# Fitting a nanobody to an Amycolatopsis polyketide cyclase/dehydrase

This site on a polyketide cyclase/dehydrase from Amycolatopsis poses a problem of mixed chemistry. Hydrophobic side chains on its strands lie among loops rich in glycine, proline and charged residues, with a helix alongside. A nanobody has to cover the nonpolar surface while compensating any polar groups it takes out of water.

Target sequence: MTLTTPGRAETRTISVAAPPARVLEYLADPRHIPEWAPRFATAVDHDHDDIWRVQTEGGPQRVAVRVAADHGVVDVVSADAPNLGLFTRVVPNLTGAELIFSLFFPDGTDPSAVDAQMVVVGEELRAVRDRVESGR

Starting nanobody: QLQLVESGGGLVQAGGSLRLSCTASGFAFYLGWFRQGPGKEREFVASIVVSTGTTYYADSVKGRFTISRDNAKNTLYLQMNSLKSEDTAVYYCAAGLNVFGRIRGGGAYWGKGTRVTVSS

Predicted complex (target, then binder):
Amino acid sequence: MTLTTPGRAETRTISVAAPPARVLEYLADPRHIPEWAPRFATAVDHDHDDIWRVQTEGGPQRVAVRVAADHGVVDVVSADAPNLGLFTRVVPNLTGAELIFSLFFPDGTDPSAVDAQMVVVGEELRAVRDRVESGR
Amino acid sequence: QLQLVESGGGLVQAGGSLRLSCTASGFAFYLGWFRQGPGKEREFVASIVVSTGTTYYADSVKGRFTISRDNAKNTLYLQMNSLKSEDTAVYYCAAGLNVFGRIRGGGAYWGKGTRVTVSS
Repeated sequence: MTLTTPGRAETRTISVAAPPARVLEYLADPRHIPEWAPRFATAVDHDHDDIWRVQTEGGPQRVAVRVAADHGVVDVVSADAPNLGLFTRVVPNLTGAELIFSLFFPDGTDPSAVDAQMVVVGEELRAVRDRVESGR
Repeated sequence: QLQLVESGGGLVQAGGSLRLSCTASGFAFYLGWFRQGPGKEREFVASIVVSTGTTYYADSVKGRFTISRDNAKNTLYLQMNSLKSEDTAVYYCAAGLNVFGRIRGGGAYWGKGTRVTVSS
């Protein structure tokens, strides 16, 4: 019998001194990805529909950028494996926003590699906050 | 821990073929081949998404190289046909752990490389 098994989930958050709509507006444009995730992407070009081509250190990848702004959603997932990627929620934190990044790692992922990835995620959260708070 | 070990490099005449192997112990979201020629920066050659089998190729190798994976043996292959002198390089096996994951995170994400020399 084959059972559906969750992987290791890692979530990090940051508070942003801006309304949720401003955070979402910044994140929903994939052309901003190299600004807040420079360790992931050096260039981003539109392919078709919600599909974008991303130039990474590891070669080209295709991602789907899925936005539901009225529900605070901006997911950046692999076009080839949509259950893998960065799952983003933006919720109200009183008069500001809370930015939430979740990543999921399949069973067998090296724990030290997960830890290193989550340090980078912390950098990405701070970059988004700093860009949005600076008036971007 | 993710461990990547390449093999299969060697000297081959132009127009010939060579098959590289990489054993990959541990999980990876995608696996790939990169190369670094004399005096050049490391460049992407080909990759495969582990769960779907979807492949990507650099334009310079399309139609000549084929990436594949044997799931049962956890082995990545690069079949190189119609080799040219510009294919001379050290070939590296590499892994990515997530869409936003860096290839260079941790020392286990790159193999040590296997040298391919194409003589004319």

All structures and outcomes here come from computation, and none is measured by experiment.

In the starting model, binder V99 and F100 sit against a patch that includes target F40, V76, L84 and L86. Binder Y56 hydrogen-bonds to target D80, binder R104 forms a salt bridge with target E57, and binder F34 and F44 lie against the target's G58 to P60 stretch. Each mutant is built on the running best, initially this design.

## F27Y

Applied to the running best, F27Y is predicted to favor binding. Binder F27 rests on target P106. Tyrosine keeps that contact and reaches G108 and T109 in the same loop, while binder R102 gains a backbone hydrogen bond to target Q117. A hydroxyl-tipped ring plausibly suits this polar loop and covers more of it. F27Y is carried forward.

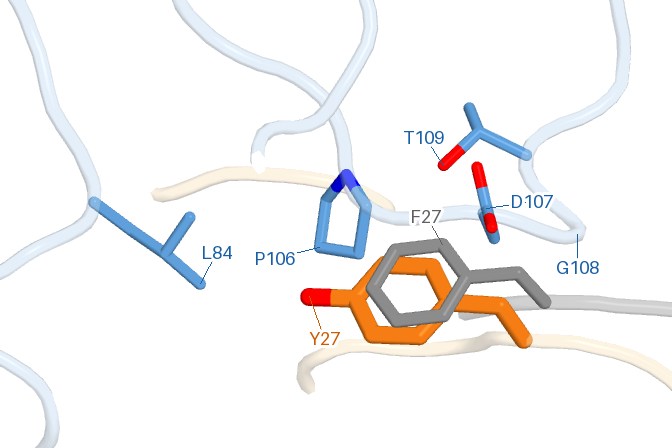
F27Y near target L84 and P106 to T109, with the old side chain gray, the new one orange and target residues blue. Here and below, any dashes link polar atoms that lie close in one sampled model; a bond that most other predictions lack is treated as absent in the text.

## L97V

It seems from the model that the L97V variant binds the target more strongly than the running best. Leucine only grazes target T109 and A113, whereas valine settles against them, so the shorter, branched side chain may simply fit better. Nearby, binder F100 trades target W36 for G85, and backbone hydrogen bonding to target Q117 passes from binder F100 and R102 to G101. L97V is kept.

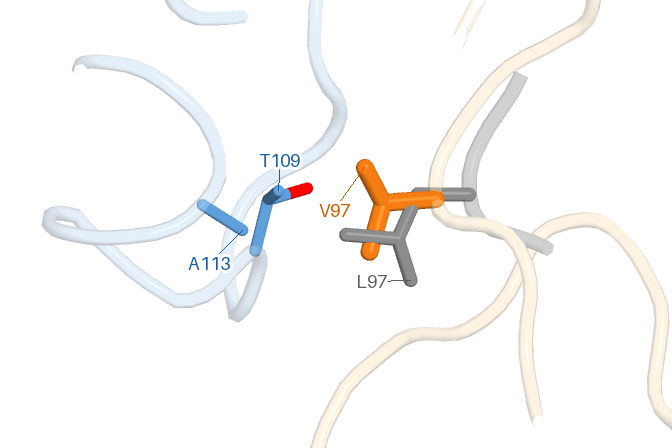
L97V beside target T109 and A113.

## T54F/N98H/F100E/Y109F

Predicted binding after T54F/N98H/F100E/Y109F is far worse than that of the running best. Beforehand, binder T54 hydrogen-bonds to target D80, binder N98 lies on target F105, and binder F100 nestles among target F40, V76, G85 and L86. Binder Y109 has no lasting partner. The mutant cannot be placed reliably, so its contacts are unknown. A carboxylate in the hydrophobic patch is a likely cost, but the mutations are not separated. None is kept.

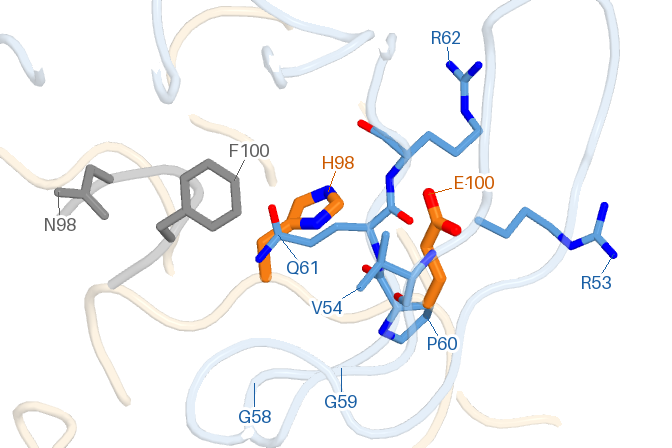
F100E and N98H, laid onto the earlier design's pose, with target R53, V54 and G58 to R62.

## Y56H

Flagging Y56H — predicted to be far looser than the running best. Binder Y56 leans on target P60 and hydrogen-bonds to target D80. With histidine, no trustworthy binding arrangement emerges. The shorter imidazole probably cannot cover the proline and still reach the carboxylate. Tyrosine stays.

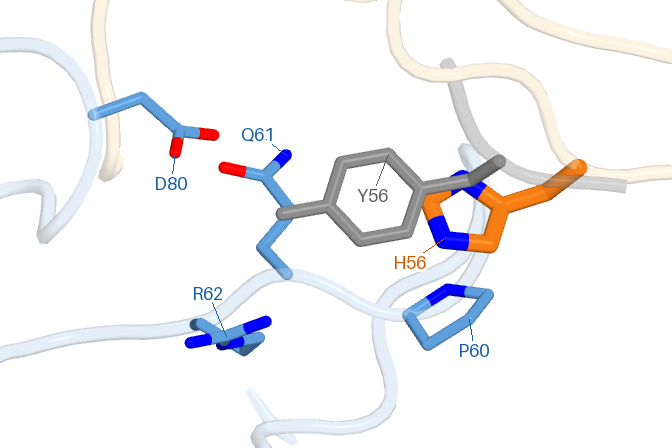
Y56H with target P60, Q61, R62 and D80.

## Y30R/T52S/R102N/G107T

Applied to the running best, Y30R/T52S/R102N/G107T is computed to favor binding. Binder R30 rests against target G58, which tyrosine only brushes, and binder S52 preserves the contact with target D80. Binder N102 gives up a salt bridge to target E57 but removes a positive charge next to target R39. Binder T107 meets target A113, A116 and Q117, where glycine has no steady contact.

Elsewhere, binder Y56 gains a hydrogen bond to the backbone of target R62, and binder G101 loses its bond to target Q117. Reduced repulsion and added helix coverage may each help, though neither is isolated. The whole set is carried forward.

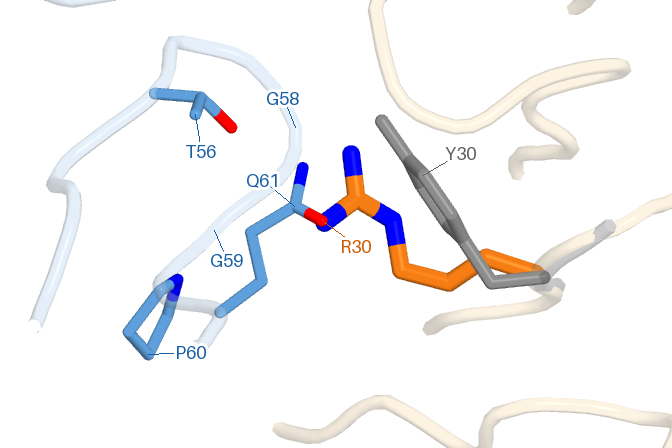
Y30R with target T56 and G58 to Q61.

## S51R/Y56R

It seems from the model that the S51R/Y56R variant binds the target far less strongly than the running best. Binder S51 only skims target A81, but binder Y56 covers target P60 and Q61 and hydrogen-bonds to D80 and the R62 backbone. The mutant has no dependable pose. Arginine could in principle pair with target D80, yet the result with Y56H suggests that losing tyrosine is damaging enough. The share due to S51R is unknown, and both are dropped.

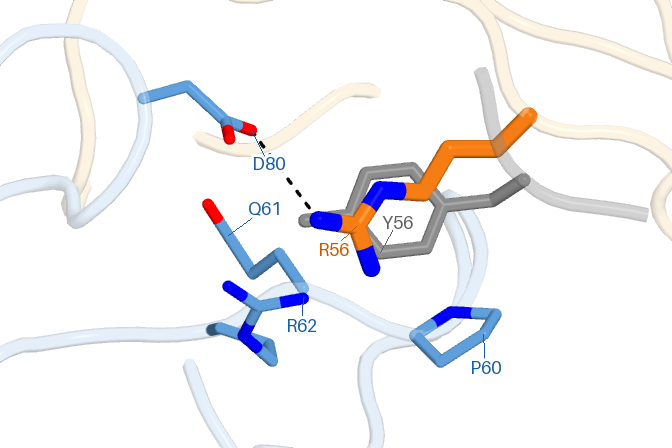
Y56R with target P60, Q61, R62 and D80.

## V99M/T107S

Predicted binding after V99M/T107S is on par with that of the running best. Like valine, binder M99 touches target S78 and G85 and makes a backbone hydrogen bond to Q61, but it exchanges target L84 for V63 and V77. Binder S107, lacking threonine's methyl group, largely withdraws from the target helix. A gain may offset a loss, or both changes may matter little. The running best stands.

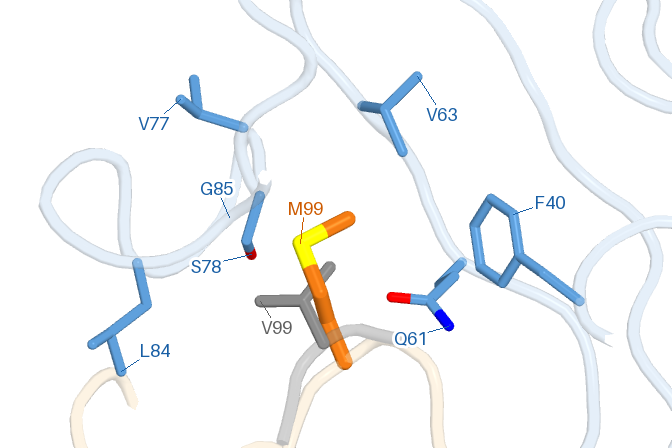
V99M among target F40, Q61, V63, V77, S78, L84 and G85.

## I103P/G105D

Flagging I103P/G105D — expected to be tighter than the running best. Binder G105 scarcely reaches target A116, whereas aspartate contacts target V120 and forms a salt bridge with target R39. Binder P103 retains isoleucine's contact with target E57 and may stiffen the loop. The charge pair is an attractive explanation, but the proline could also contribute. Both are kept.

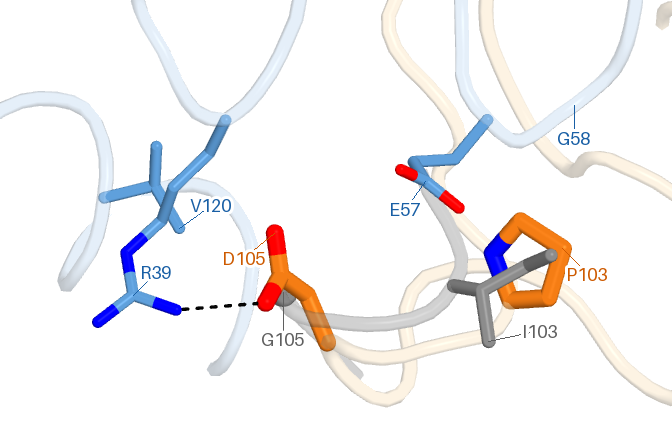
G105D and I103P with target R39, E57, G58 and V120.

## F100I

Applied to the running best, F100I is predicted to strongly disfavor binding. Binder F100 fits against target F40, G85, L86 and L103. Isoleucine keeps F40 and L86 and picks up V76, but loses G85 and L103. New backbone hydrogen bonds from binder I100 and G101 to target Q117 do not compensate. The patch appears to need the size and flat shape of the ring as well as hydrophobicity. Phenylalanine stays.

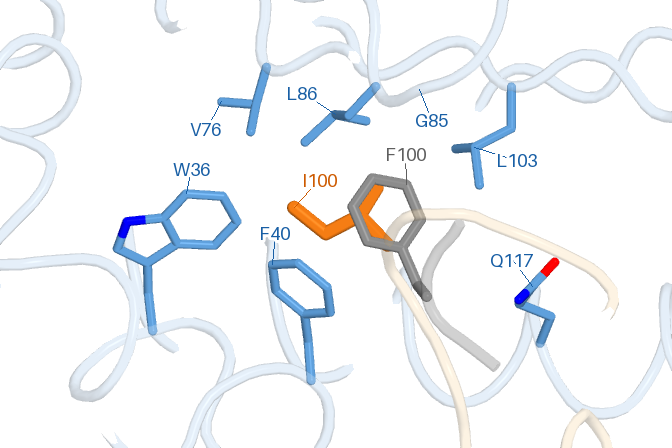
F100I among target W36, F40, V76, G85, L86, L103 and Q117.

## F29L/R30K

It seems from the model that the F29L/R30K variant binds the target much less strongly than the running best. Binder F29 spans target S78 and L84, while leucine reaches only L84. Binder R30 by now hydrogen-bonds to the backbone of target G58 and P60. Lysine, without the broad guanidinium group, loses those bonds and hardly meets target Q61. Binder Y27, S52 and F100 also shed contacts, although F100 gains target V76. Either mutation could be responsible, and neither is kept.

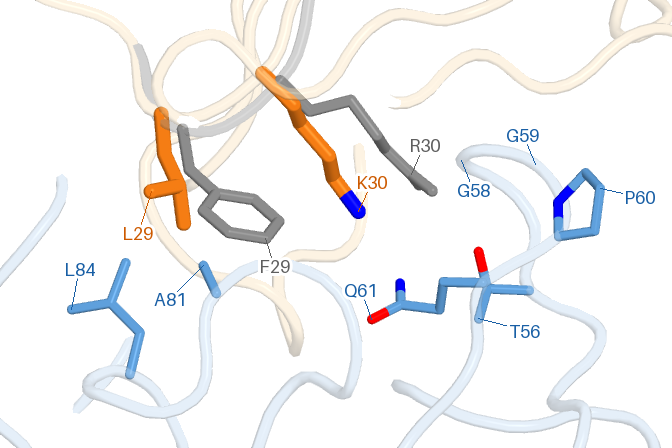
R30K and F29L with target T56, G58 to Q61, A81 and L84.

## G96T

Computed binding after G96T is on par with that of the running best. Neither glycine nor threonine here makes lasting contact with the target. Binder T54 gains a hydrogen bond to target D80, while binder V97 and D105 lose packing against target A113 and R39, respectively. These indirect shifts apparently amount to little, and the running best is unchanged.

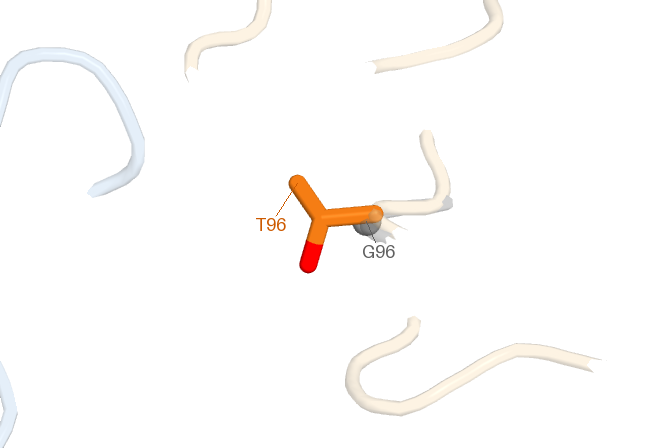
G96T, with no target residue near enough to be drawn.

## D105K/Y109K

Flagging D105K/Y109K — predicted to be much looser than the running best. Binder K105 replaces the salt bridge to target R39 with a nearby like charge and loses target V120. Binder Y109 hydrogen-bonds to target D110 and touches A113, whereas lysine lies against target D110 and bonds to S112. Charge reversal beside target R39 is the likelier cause, though it is not tested alone. New hydrogen bonds from binder T54 and N102 do not rescue the mutant, which is dropped.

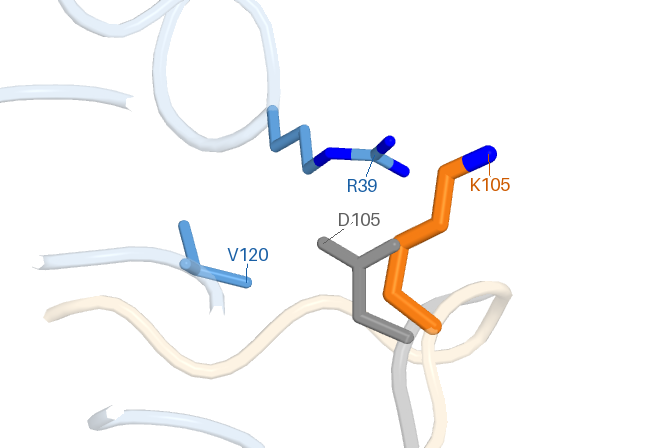
D105K with target R39 and V120.

## Y27F/Y56F/N98Y/Y109F

Applied to the running best, Y27F/Y56F/N98Y/Y109F is expected to strongly disfavor binding. Without their hydroxyls, binder F27 loses target T109, binder F56 keeps only target P60, and binder F109 no longer hydrogen-bonds to target D110. Binder Y98 exchanges asparagine's hydrogen bond to target Q117 for one to the G85 backbone and packs more widely, as does binder F100. Binder R30, S52 and V97 lose contacts.

The added packing apparently cannot repay the lost polar interactions. Earlier single mutants point toward binder positions 27 and 56, without settling the blame. The set is discarded.

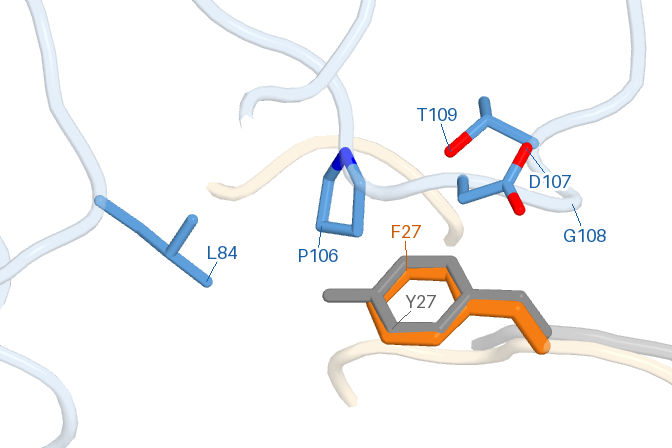
Y27F near target L84 and P106 to T109.

## G96T/R104G/A108G

It seems from the model that the G96T/R104G/A108G variant binds the target more strongly than the running best. The contacts do not explain this. Binder G104 forfeits arginine's salt bridge to target E57, binder positions 96 and 108 have no steady partner before or after, and binder D105 and Y109 lose some packing. G96T alone is neutral, so the glycines may let the loop settle more comfortably, but that is conjecture. All are carried forward.

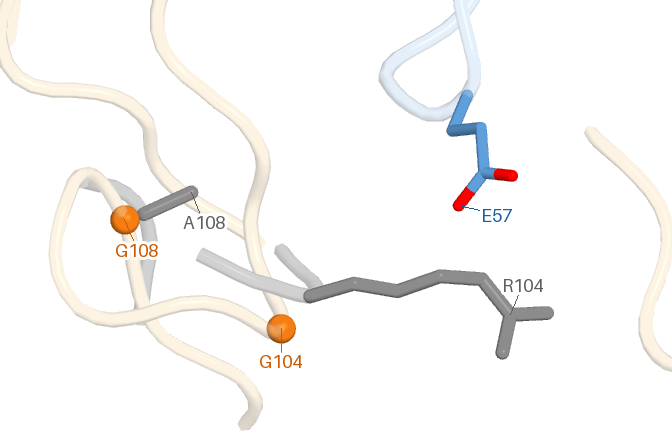
R104G and A108G with target E57.

## Y109R

Predicted binding after Y109R is on par with that of the running best. Tyrosine's hydrogen bond to target D110 disappears and arginine finds no stable partner, while binder P103 gains contact with target E57. That bond seems dispensable, which adds to the suspicion that D105K does the damage in D105K/Y109K. Tyrosine is retained.

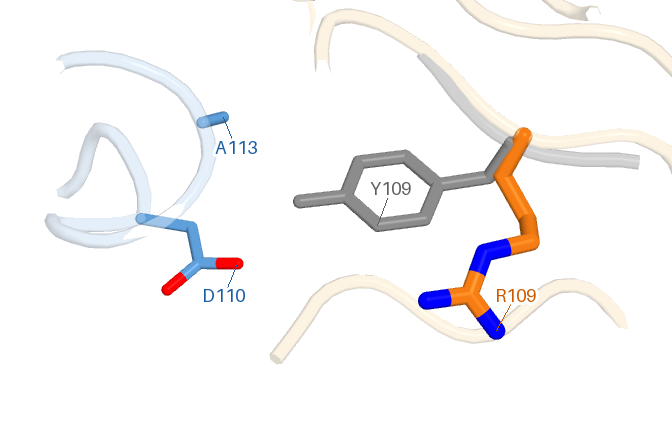
Y109R with target D110 and A113.

## Y56E/N98L

Flagging Y56E/N98L — modelled as far looser than the running best. Binder E56 loses tyrosine's hydrogen bonds to target D80 and the R62 backbone, and only grazes target P60 and R62. Its charge may also be unwelcome near the aspartate. Binder L98 stays against target F105 and Q117 and adds A113, but loses the hydrogen bond to Q117. Contacts elsewhere shift in both directions. The result fits the other replacements of binder Y56, although N98L may contribute. Neither is kept.

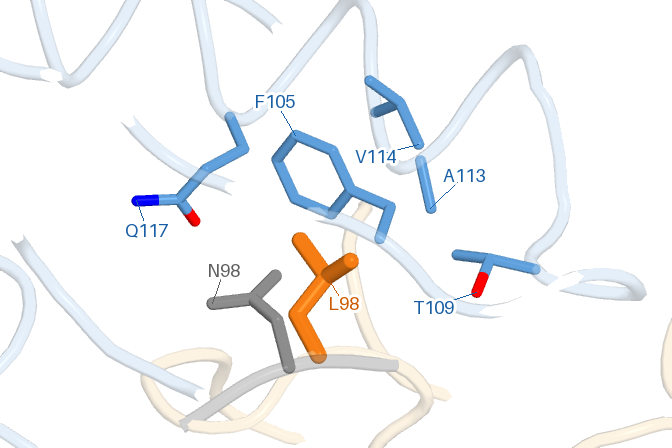
N98L with target F105, T109, A113, V114 and Q117.

## F100I/T107E

Applied to the running best, F100I/T107E is predicted to disfavor binding. Binder I100 holds target F40, L86 and L103 but loses G85. Binder E107 keeps threonine's contacts with target A116 and Q117 and adds a salt bridge to target R39. Binder Y27, F34 and G101 gain contacts, while binder R30 loses its bond to the backbone of target P60. The penalty is milder than for F100I alone, perhaps because of the salt bridge, though the background also differs. The mutant is dropped.

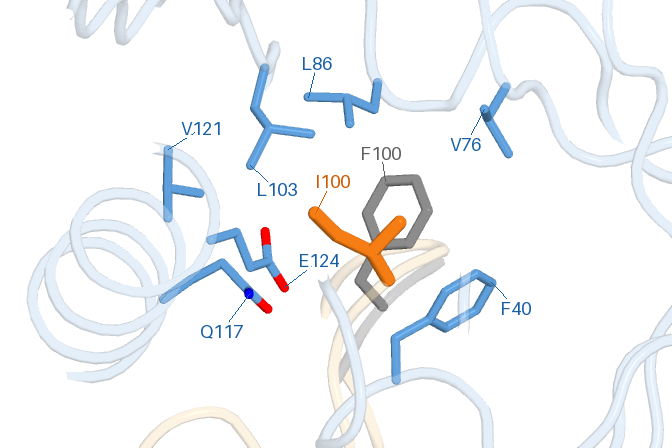
F100I among target F40, V76, L86, L103, Q117, V121 and E124.

## The overall best

The best design is the one reached with G96T/R104G/A108G, which also carries F27Y, L97V, Y30R/T52S/R102N/G107T and I103P/G105D. Its predicted binding is far better than that of the start, and its interface is modelled with confidence.

Final nanobody: QLQLVESGGGLVQAGGSLRLSCTASGYAFRLGWFRQGPGKEREFVASIVVSSGTTYYADSVKGRFTISRDNAKNTLYLQMNSLKSEDTAVYYCAATVNVFGNPGDGTGYWGKGTRVTVSS

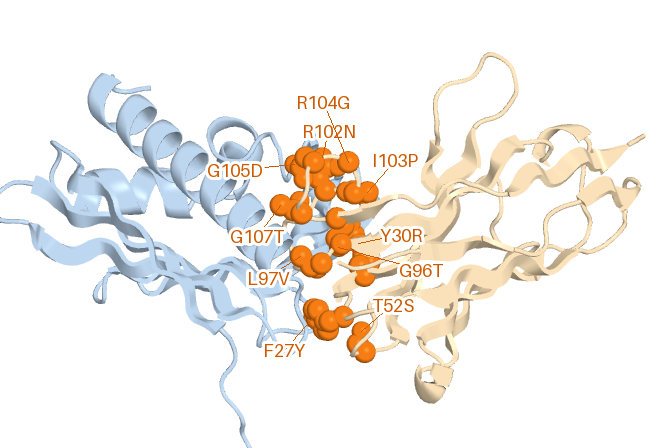
The whole final complex, with the target pale blue, the binder pale orange and side chains that differ from the start as orange spheres.

## What this target wants from a binder

The predictions favor aromatic anchors with distinct jobs. Binder position 100 suits a phenylalanine laid against target F40, G85, L86 and L103. Binder position 56 suits a tyrosine that covers target P60 and Q61 while hydrogen-bonding to D80 and the R62 backbone. Single mutations also support tyrosine at binder 27, along the target's P106 to T109 loop, and a compact valine at binder 97, against target T109 and A113.

With less certainty, because the evidence comes from combined mutations, the predictions favor binder F29 over target S78 and L84, binder R30 bonded to the backbone of target G58 and P60, and binder N98 beside target Q117. Near target R39 they prefer neutral or acidic side chains, such as binder N102 and D105. Binder positions 96, 99, 107 and 109 tolerate some change, and the salt bridge to target E57 is not required.

The changes to avoid, by these predictions, are replacing binder Y56, putting an aliphatic or charged residue in place of binder F100, shortening binder F29 and R30 together, and bringing positive charge up to target R39. Extra contacts elsewhere do not make up for a lost anchor in any of these mutants.